# Reshaping a Nanobody Against RsiW, One Substitution at a Time

The target is the anti-sigma factor RsiW from Rhizobium.

Target sequence: MRADGSDALKLLASATIGGSVAIPDLTKAGYRLMGGRVVPTSHGSGFMLMYDNDKGSRLVMLTRRMKVDQDKQMVASDQRDIRAWSWASNGLGYSLVGAIGSDDLHPIADEIRSQI

Starting nanobody, numbered sequentially from its first residue: EVQLVESGGGLVQPGGSLRLSCAASGFTISNSVMAWFRQAPGKEREGVSGINLAGGSPYYADSVKGRFTISSDNAKNTVYLQMNSLRPEDTAVYYCARITPLVYLGSDTRTLVYWGKGTLVTVSS

Computed backbone of the complex, before any changes:
């Protein structure tokens, strides 16, 4: 069976995480889904989704299995020029990462959370 | 050409064990992302276990964690799925897959995922 790029992305994410993985639609925020990749973590493989917009802004969403903190409220972090909102739900950890301000990133993270 | 051939499926009672094999040809598994998927009747195909054989730790679906183990024998170019404490809900066709670790949308998916033919596992009294 042959699949298009969206099917292949979902299959790779599922194999990486070991279960169904949501692929958020961020078009309301002006972001297009560009693809995804496996990323190594200290606790196994995670999965990264990549988005961009018409102004050259890029967002990355990392999904990973959580061994602790199976459900966690959203937490901001700030590392130099990189801003992130991280949370956990039903044993999966999520991080939305970008080079825009945390207040601008927050509504996008909220939209992702409503789709998961 | 790339081929993945699964074997080891069959009928087993609840609580039993099976070992699935995936013999690969046309590439060397030792640098690949290899995975097992399953599709139960009336359900979508789901990931069961995966591993980056170049140096990763395996992943397992929560429903099989502690019961299933993915492993490999690089000399035989073969990936295994040891399935213990089997339950009726594990009944499915099991597929071996080789997956590229990067997908750009718009890529030709025939070069991204290579599937085996599948092997049926039935867990029933």
């Amino acid at each position: 069976m042959r699949a298009d790029g969206s099917d292949a992305l979902k299959l790779l994410a599922s194999a990486t995480i070991g279960g169904s993985v949501a692929i958020p639609d961020l078009t309301k925020a002006g972001y297009r889904l560009m693809g995804g990749r496996v990323v190594p973590t200290s606790h196994g493989s995670g999965f990264m989704l990549m988005y961009d917009n018409d102004k050259g802004s890029r967002l990355v969403m990392l999904t990973r299995r959580m061994k602790v903190d199976q459900d966690k409220q959203m937490v901001a972090s700030d590392q130099r020029d990189i801003r992130a909102w991280s949370w956990a739900s039903n044993g999966l950890g999520y991080s939305l990462v970008g080079a825009i301000g945390s207040d601008d990133l927050h509504p996008i993270a909220d939209e992702i959370r409503s789709q998961i | 050409e790339v081929q993945l051939v699964e074997s080891g499926g069959g009928l087993v009672q609840p609580g039993g064990s099976l070992r699935l094999s995936c013999a690969a040809s046309g590439f060397t598994i030792s640098n690949s992302v290899m995975a097992w998927f399953r599709q139960a009747p009336g359900k979508e195909r789901e990931g069961v276990s995966g591993i980056n054989l170049a140096g990763g730790s395996p992943y397992y679906a929560d429903s099989v964690k502690g019961r299933f183990t993915i492993s490999s024998d690089n000399a035989k170019n073969t990936v295994y799925l040891q399935m213990n404490s089997l339950r009726p809900e594990d009944t499915a066709v099991y597929y071996c897959a080789r997956i590229t670790p990067l997908v750009y949308l718009g890529s030709d998916t025939r070069t991204l995922v290579y599937w085996g033919k599948g092997t049926l596992v039935t867990v029933s009294s």

Everything here, the structures as well as the verdicts on binding, is computed by a structure prediction model, and no assay has tested any of it.

## T100S and R110F

This design makes two substitutions in CDR3 of the binder. T100S trims a threonine that lightly touches the target's Leu12, keeping the hydroxyl but losing a methyl group. R110F replaces a charged arginine, in slight contact with the target's Arg2, with an aromatic ring.

In silico, the design underperforms the starting nanobody, which remains the current lead. The model doesn't place this complex with confidence, so there are no new contacts to interpret. Neither substitution can be blamed separately.

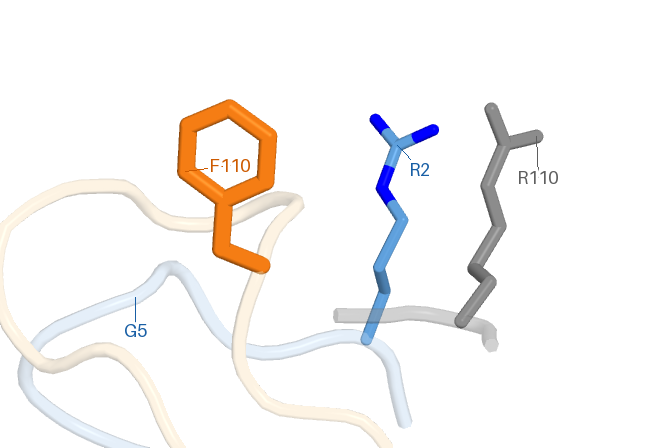
R110F laid onto the earlier design's pose, with the old side chain in gray, the new one in orange and target residues Arg2 and Gly5 in blue. The close-ups each come from a single predicted structure, whose polar contacts are dashed; the discussion ignores those that don't recur across predictions.

## G50H and L105E

Here one substitution falls in CDR2 and one in CDR3. Gly50 only grazes the target's Ala15, and G50H gives it a bulky imidazole side chain. Leu105 sits against the target's Gly5, Leu9, Leu33 and Met34, and its backbone hydrogen-bonds to the backbone of Met34. L105E puts a negative charge there.

The design underperforms the current lead by a wide margin in silico, and both substitutions are dropped. Again the pose is uncertain. A charged side chain is probably a poor fit among Leu9, Leu33 and Met34, though G50H may share the blame.

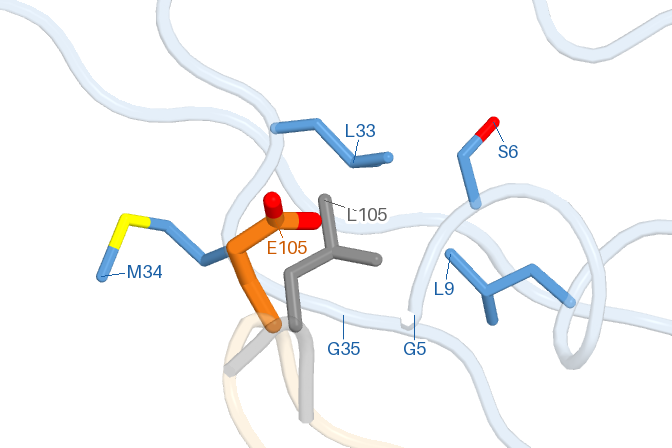
L105E beside target residues Gly5, Ser6, Leu9, Leu33, Met34 and Gly35.

## V103I

Val103, in CDR3, packs against Ala8 and Leu9 of the target, while its backbone hydrogen-bonds to the backbone of Gly36. V103I keeps the side chain branched and greasy but adds one carbon.

This design outperforms the current lead in silico, so V103I is carried forward. Ile103 keeps all of valine's contacts and also reaches the target's Leu12. The likely reason is size: a slightly larger hydrophobic side chain covers more of a hydrophobic surface.

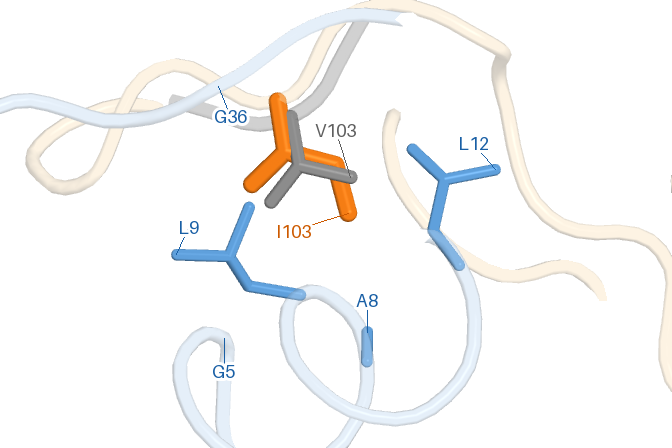
V103I beside target residues Gly5, Ala8, Leu9, Leu12 and Gly36.

## L105A

Position 105 is now changed by itself. In the current lead, Leu105 packs on the target's Gly5, Leu33 and Met34 and keeps its backbone bond to Met34. L105A stays nonpolar but cuts the side chain back to a single methyl group.

The result is a large drop: the design far underperforms the current lead in silico, and Leu105 stays. Ala105 retains the backbone bond but packs only on Leu33. Lost hydrophobic bulk is the probable cause, since the backbone bond survives.

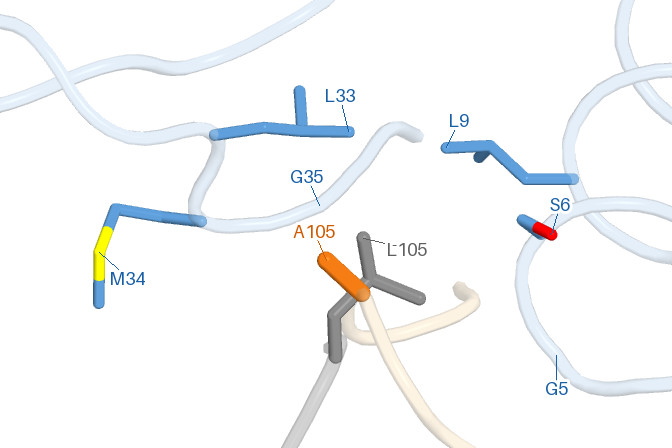
L105A beside target residues Gly5, Ser6, Leu9, Leu33, Met34 and Gly35.

## P101L

Pro101, in CDR3, lies against the target's Val38 and shares a backbone-to-backbone hydrogen bond with it. P101L swaps the rigid ring for a larger, flexible side chain that is just as greasy.

In silico the design falls far short of the current lead, so proline is kept. The model no longer gives a confident pose. Since leucine is also hydrophobic, greasiness alone doesn't seem to be enough here; proline's compact, rigid shape may matter.

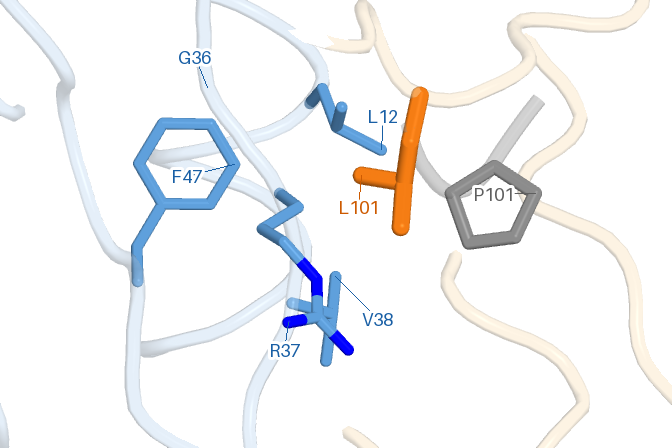
P101L beside target residues Leu12, Gly36, Arg37, Val38 and Phe47.

## P101L and T109L

P101L returns, this time with a second CDR3 substitution. Pro101 still has its packing and backbone bond at the target's Val38. Thr109 has only light contact with the target's Arg2 and Gly5, and T109L exchanges its hydroxyl for a larger, nonpolar side chain.

Once more the current lead is far ahead in silico, and neither substitution is kept. The pose is uncertain. P101L alone already fared this badly, so the pair reveals little about T109L except that it brings no evident rescue.

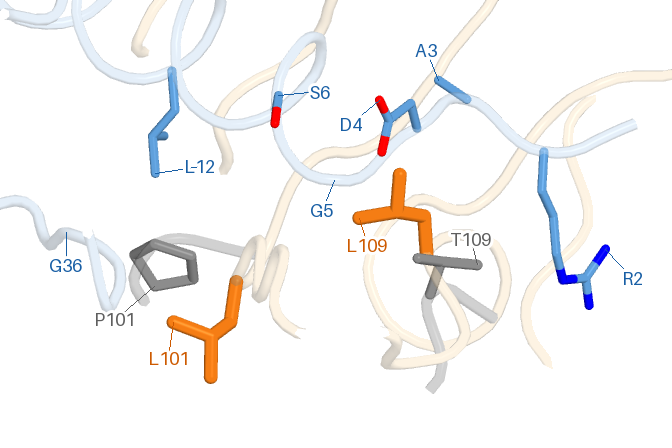
P101L and T109L laid onto the earlier design's pose, beside target residues Arg2, Ala3, Asp4, Gly5, Ser6, Leu12 and Gly36.

## I103T

Ile103 now packs on the target's Ala8, Leu9 and Leu12, with its backbone bonded to that of Gly36. I103T keeps a branched side chain but makes it smaller and introduces a hydroxyl.

The design underperforms the current lead heavily in silico, and isoleucine stays. No confident pose is available for comparison. Threonine is close to valine in size, and valine was tolerated here, so the added polarity is the likelier problem.

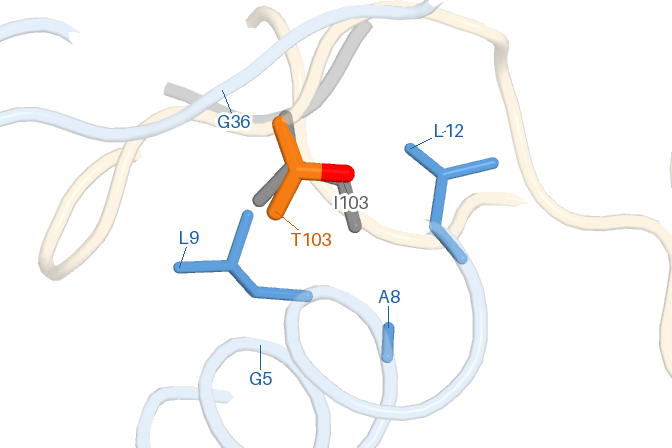
I103T beside target residues Gly5, Ala8, Leu9, Leu12 and Gly36.

## N52L and Y104F

This design pairs a CDR2 substitution with one in CDR3. Asn52 lightly touches the target's Ala15, Thr16, Val38 and Ser45, and N52L replaces its polar amide with a hydrophobic side chain. Tyr104 has slight contact with Met34 and Gly35 of the target, and Y104F removes its hydroxyl while keeping the ring.

Together they outperform the current lead in silico, and both are carried forward. Leu52 now packs on Thr16, and its backbone hydrogen-bonds to the backbone of Ala15. Phe104 packs on Met50. Less polarity at the two positions may explain the gain, but the design can't show how much each contributes.

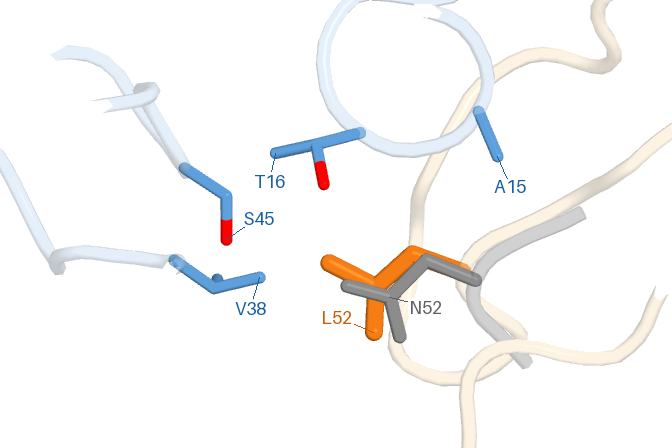
N52L beside target residues Ala15, Thr16, Val38 and Ser45.

## S57N and P101L

Ser57, in CDR2, makes slight contact with the target's Ala15 and Gly18, and S57N gives it a larger polar side chain. P101L is tried again, now in the context of Leu52 and Phe104, with Pro101 still packed on and backbone-bonded to the target's Val38.

The current lead keeps its place, as this design underperforms it by a large margin in silico. The pose is again uncertain. P101L has failed by itself in an earlier lead, so it may well account for the result; S57N remains unjudged.

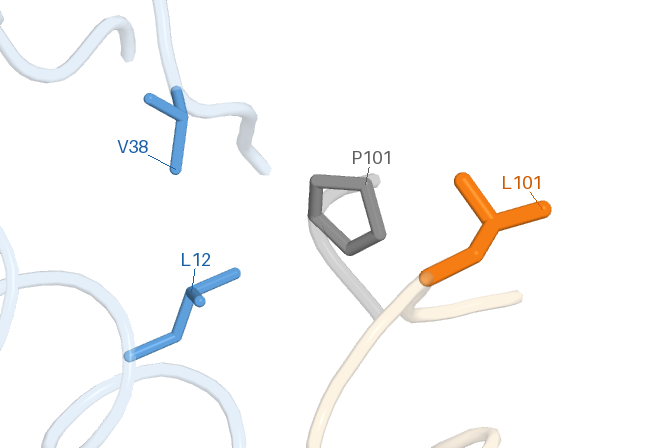
P101L laid onto the earlier design's pose, beside target residues Leu12 and Val38.

## L105S

Leu105 packs on Gly5, Leu9, Leu33 and Met34 of the target and is backbone-bonded to Met34. L105S makes the side chain both small and polar.

In silico, this is another steep loss against the current lead, and leucine is retained. Ser105 keeps the backbone bond but packs only on Met34. As with alanine, the missing hydrophobic bulk is the probable explanation.

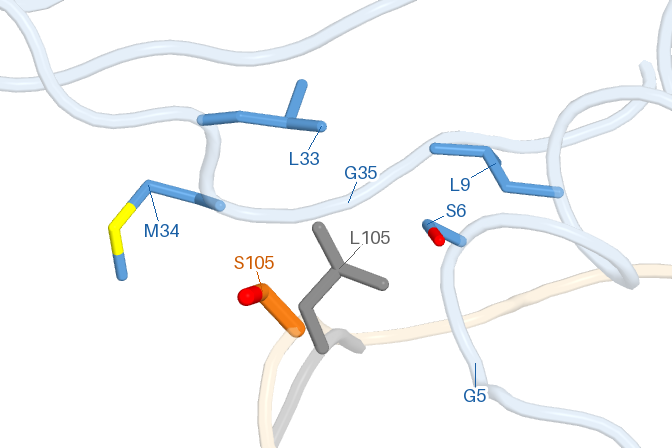
L105S beside target residues Gly5, Ser6, Leu9, Leu33, Met34 and Gly35.

## Y59R

Tyr59, in CDR2, lays its aromatic ring against the target's Leu11, Ser14, Gly19 and Ser20. Y59R offers a long, flexible, positively charged side chain instead.

The design far underperforms the current lead in silico, so tyrosine stays. Arg59 is hardly idle: its side chain hydrogen-bonds to the backbone of Thr16 and Ser45 and packs on Thr16, Ile17 and Arg65. Yet all of tyrosine's contacts are gone, and elsewhere Leu52 loses its backbone bond to Ala15 and binder Ala35 its packing on Leu11. New hydrogen bonds apparently don't make up for the missing aromatic ring.

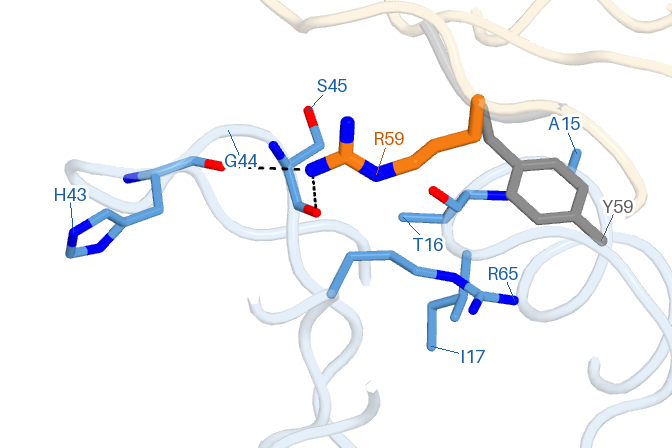
Y59R, with the old binder laid onto the new pose, beside target residues Ala15, Thr16, Ile17, His43, Gly44, Ser45 and Arg65.

## Y59M

The same tyrosine, with the same four target neighbors, is now replaced by an uncharged, flexible, hydrophobic side chain.

Y59M also underperforms the current lead by a wide margin in silico and is not kept. Met59 still packs on Leu11 and Ser14 and adds Ala15, but it loses Gly19 and Ser20. Because both arginine and methionine fail, the absence of an aromatic ring is a plausible shared cause.

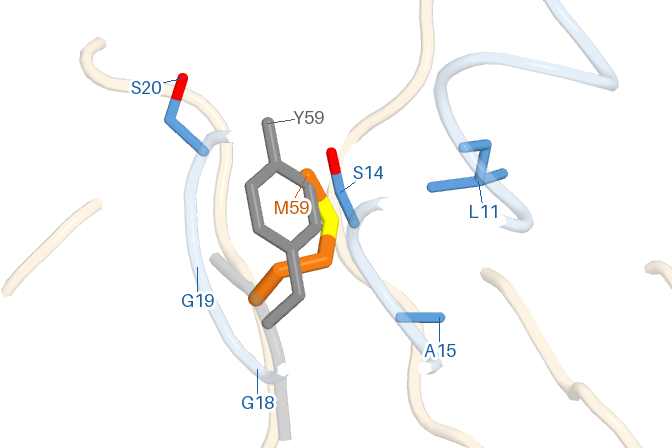
Y59M beside target residues Leu11, Ser14, Ala15, Gly18, Gly19 and Ser20.

## P58F

Pro58, next door in CDR2, only brushes the target's Gly18. P58F introduces a large aromatic side chain.

In silico the design performs about as well as the current lead, and proline is kept. Phe58 touches Ser14, Ala15, Gly18 and Gly19, all lightly. Nearby, the side chain of Ser57 gains hydrogen bonds to the backbone of Ala15 and Thr16, and Tyr59 packs on Ala15, while Leu52 loses its backbone bond to Ala15. These gains and losses may roughly cancel.

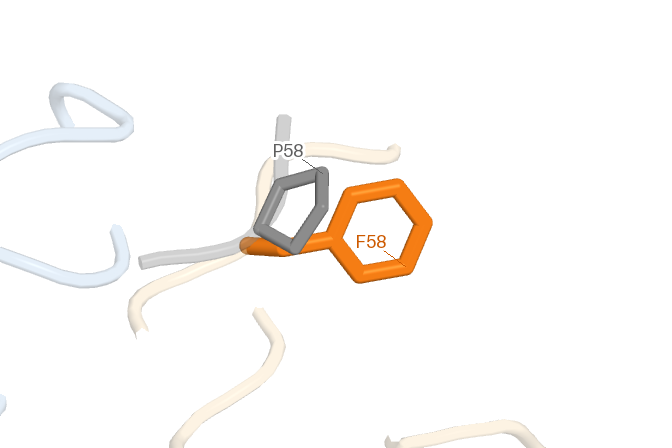
P58F, with no target residue close enough to be drawn.

## I99L

Ile99, in CDR3, packs on the target's Leu11 and Leu12. I99L keeps the same atoms but moves the branch point along the side chain.

This design far underperforms the current lead in silico, and isoleucine remains. Leu99 packs on the same two leucines. Elsewhere, Leu52 loses its backbone bond to Ala15 and Leu105 its packing on Met34, but the contacts at position 99 itself don't explain so large a drop.

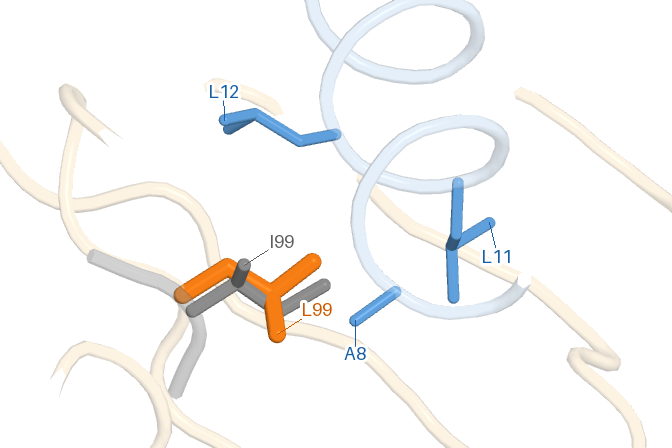
I99L beside target residues Ala8, Leu11 and Leu12.

## L112F

Leu112, late in CDR3, has only slight contact with the target's Gly5. L112F exchanges it for a larger, flat aromatic side chain.

The design outperforms the current lead in silico, and L112F is carried forward. Phe112 packs on both Gly5 and Ala8, and Leu105 additionally packs on Gly35. A broader hydrophobic surface probably suits these small target residues.

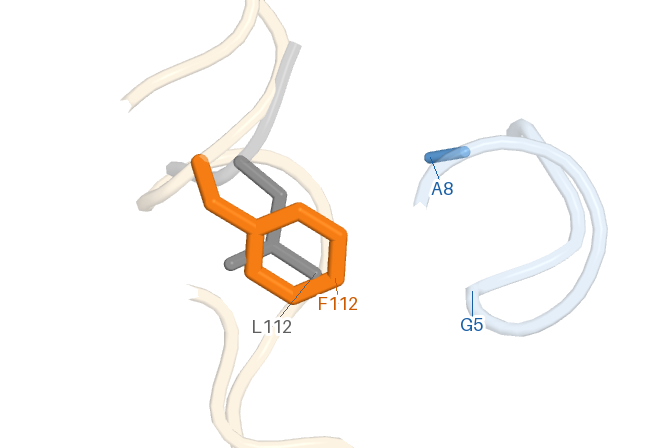
L112F beside target residues Gly5 and Ala8.

## I99L, with Phe112 in place

I99L is tried again, now that Phe112 is part of the current lead. Ile99 still packs on the target's Leu11 and Leu12.

This time the two perform about equally in silico, and isoleucine is kept. Leu99 again holds both leucines, while binder Phe37 gains packing on Asp7 and Tyr59 on Gly18. The cost of I99L evidently depends on the surrounding design, though the contacts don't establish why.

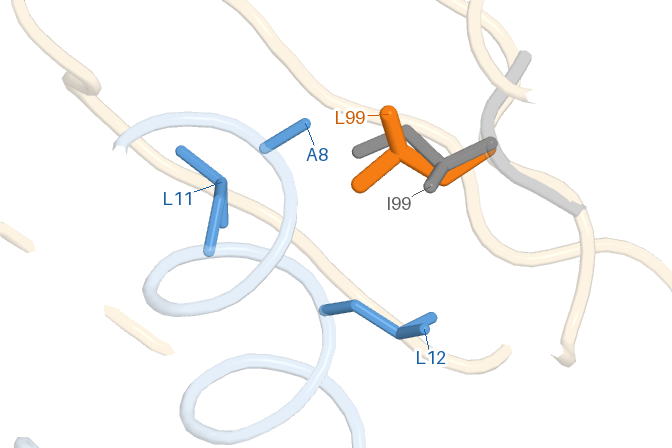
I99L beside target residues Ala8, Leu11 and Leu12.

## Y59G and L105W

Two positions change together. Tyr59 packs on the target's Ser14, Gly19 and Ser20, and Y59G removes its side chain altogether. Leu105 packs on Gly5, Leu9, Leu33, Met34 and Gly35, with its backbone bond to Met34, and L105W substitutes a much larger aromatic side chain.

The design far underperforms the current lead in silico, and neither substitution is kept. Gly59 only skims Ser14 and Ala15. Trp105 loses Gly5 but keeps its other contacts, and its side chain adds a hydrogen bond to the backbone of Leu33. Phe104 also stops packing on Met50. Losing the tyrosine ring is a likely contributor, given the earlier failures at 59, but tryptophan's own effect is unresolved.

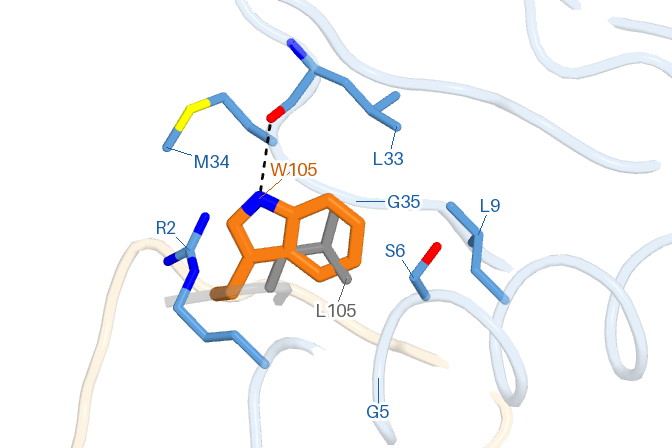
L105W beside target residues Arg2, Gly5, Ser6, Leu9, Leu33, Met34 and Gly35.

## The final lead

The best design carries V103I, N52L, Y104F and L112F, and in silico it outperforms the starting nanobody by a large margin.

Final sequence: EVQLVESGGGLVQPGGSLRLSCAASGFTISNSVMAWFRQAPGKEREGVSGILLAGGSPYYADSVKGRFTISSDNAKNTVYLQMNSLRPEDTAVYYCARITPLIFLGSDTRTFVYWGKGTLVTVSS

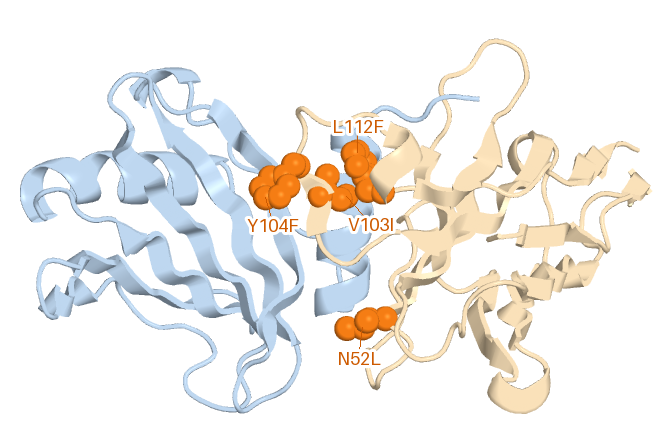
The whole final complex, with the target in pale blue, the binder in pale orange and the side chains that differ from the start as orange spheres.

## What this target wants from a binder

The predictions favor a largely hydrophobic CDR3 lying against two parts of RsiW: the helical stretch from Gly5 to Leu12 and the strand from Leu33 to Val38. Position 105 calls for a side chain with leucine's bulk. Alanine and serine fail there even with the backbone bond intact; glutamate and tryptophan also fare badly, but only in combination with other substitutions. Position 103 favors a branched, purely hydrophobic side chain, with isoleucine ahead of valine and threonine far behind.

Position 101 is best left as proline, since leucine fails alone and in both pairs. Position 112 favors phenylalanine over leucine. Position 99 takes isoleucine safely, while leucine's success depends on context.

In CDR2, tyrosine at 59 is the clear preference. Arginine and methionine each fail alone, so neither extra hydrogen bonds nor general greasiness appears to replace the ring. Leucine at 52 and phenylalanine at 104 are favored as a pair, with their separate shares unknown. Position 58 seems tolerant, at least of phenylalanine.

What to avoid, then, is polarity at 103, a shortened side chain at 105 and the loss of the ring at 59. The broader lesson is that a new contact isn't automatically a gain: Arg59 forms several and still ranks far behind, so it pays to ask what the old residue was already doing.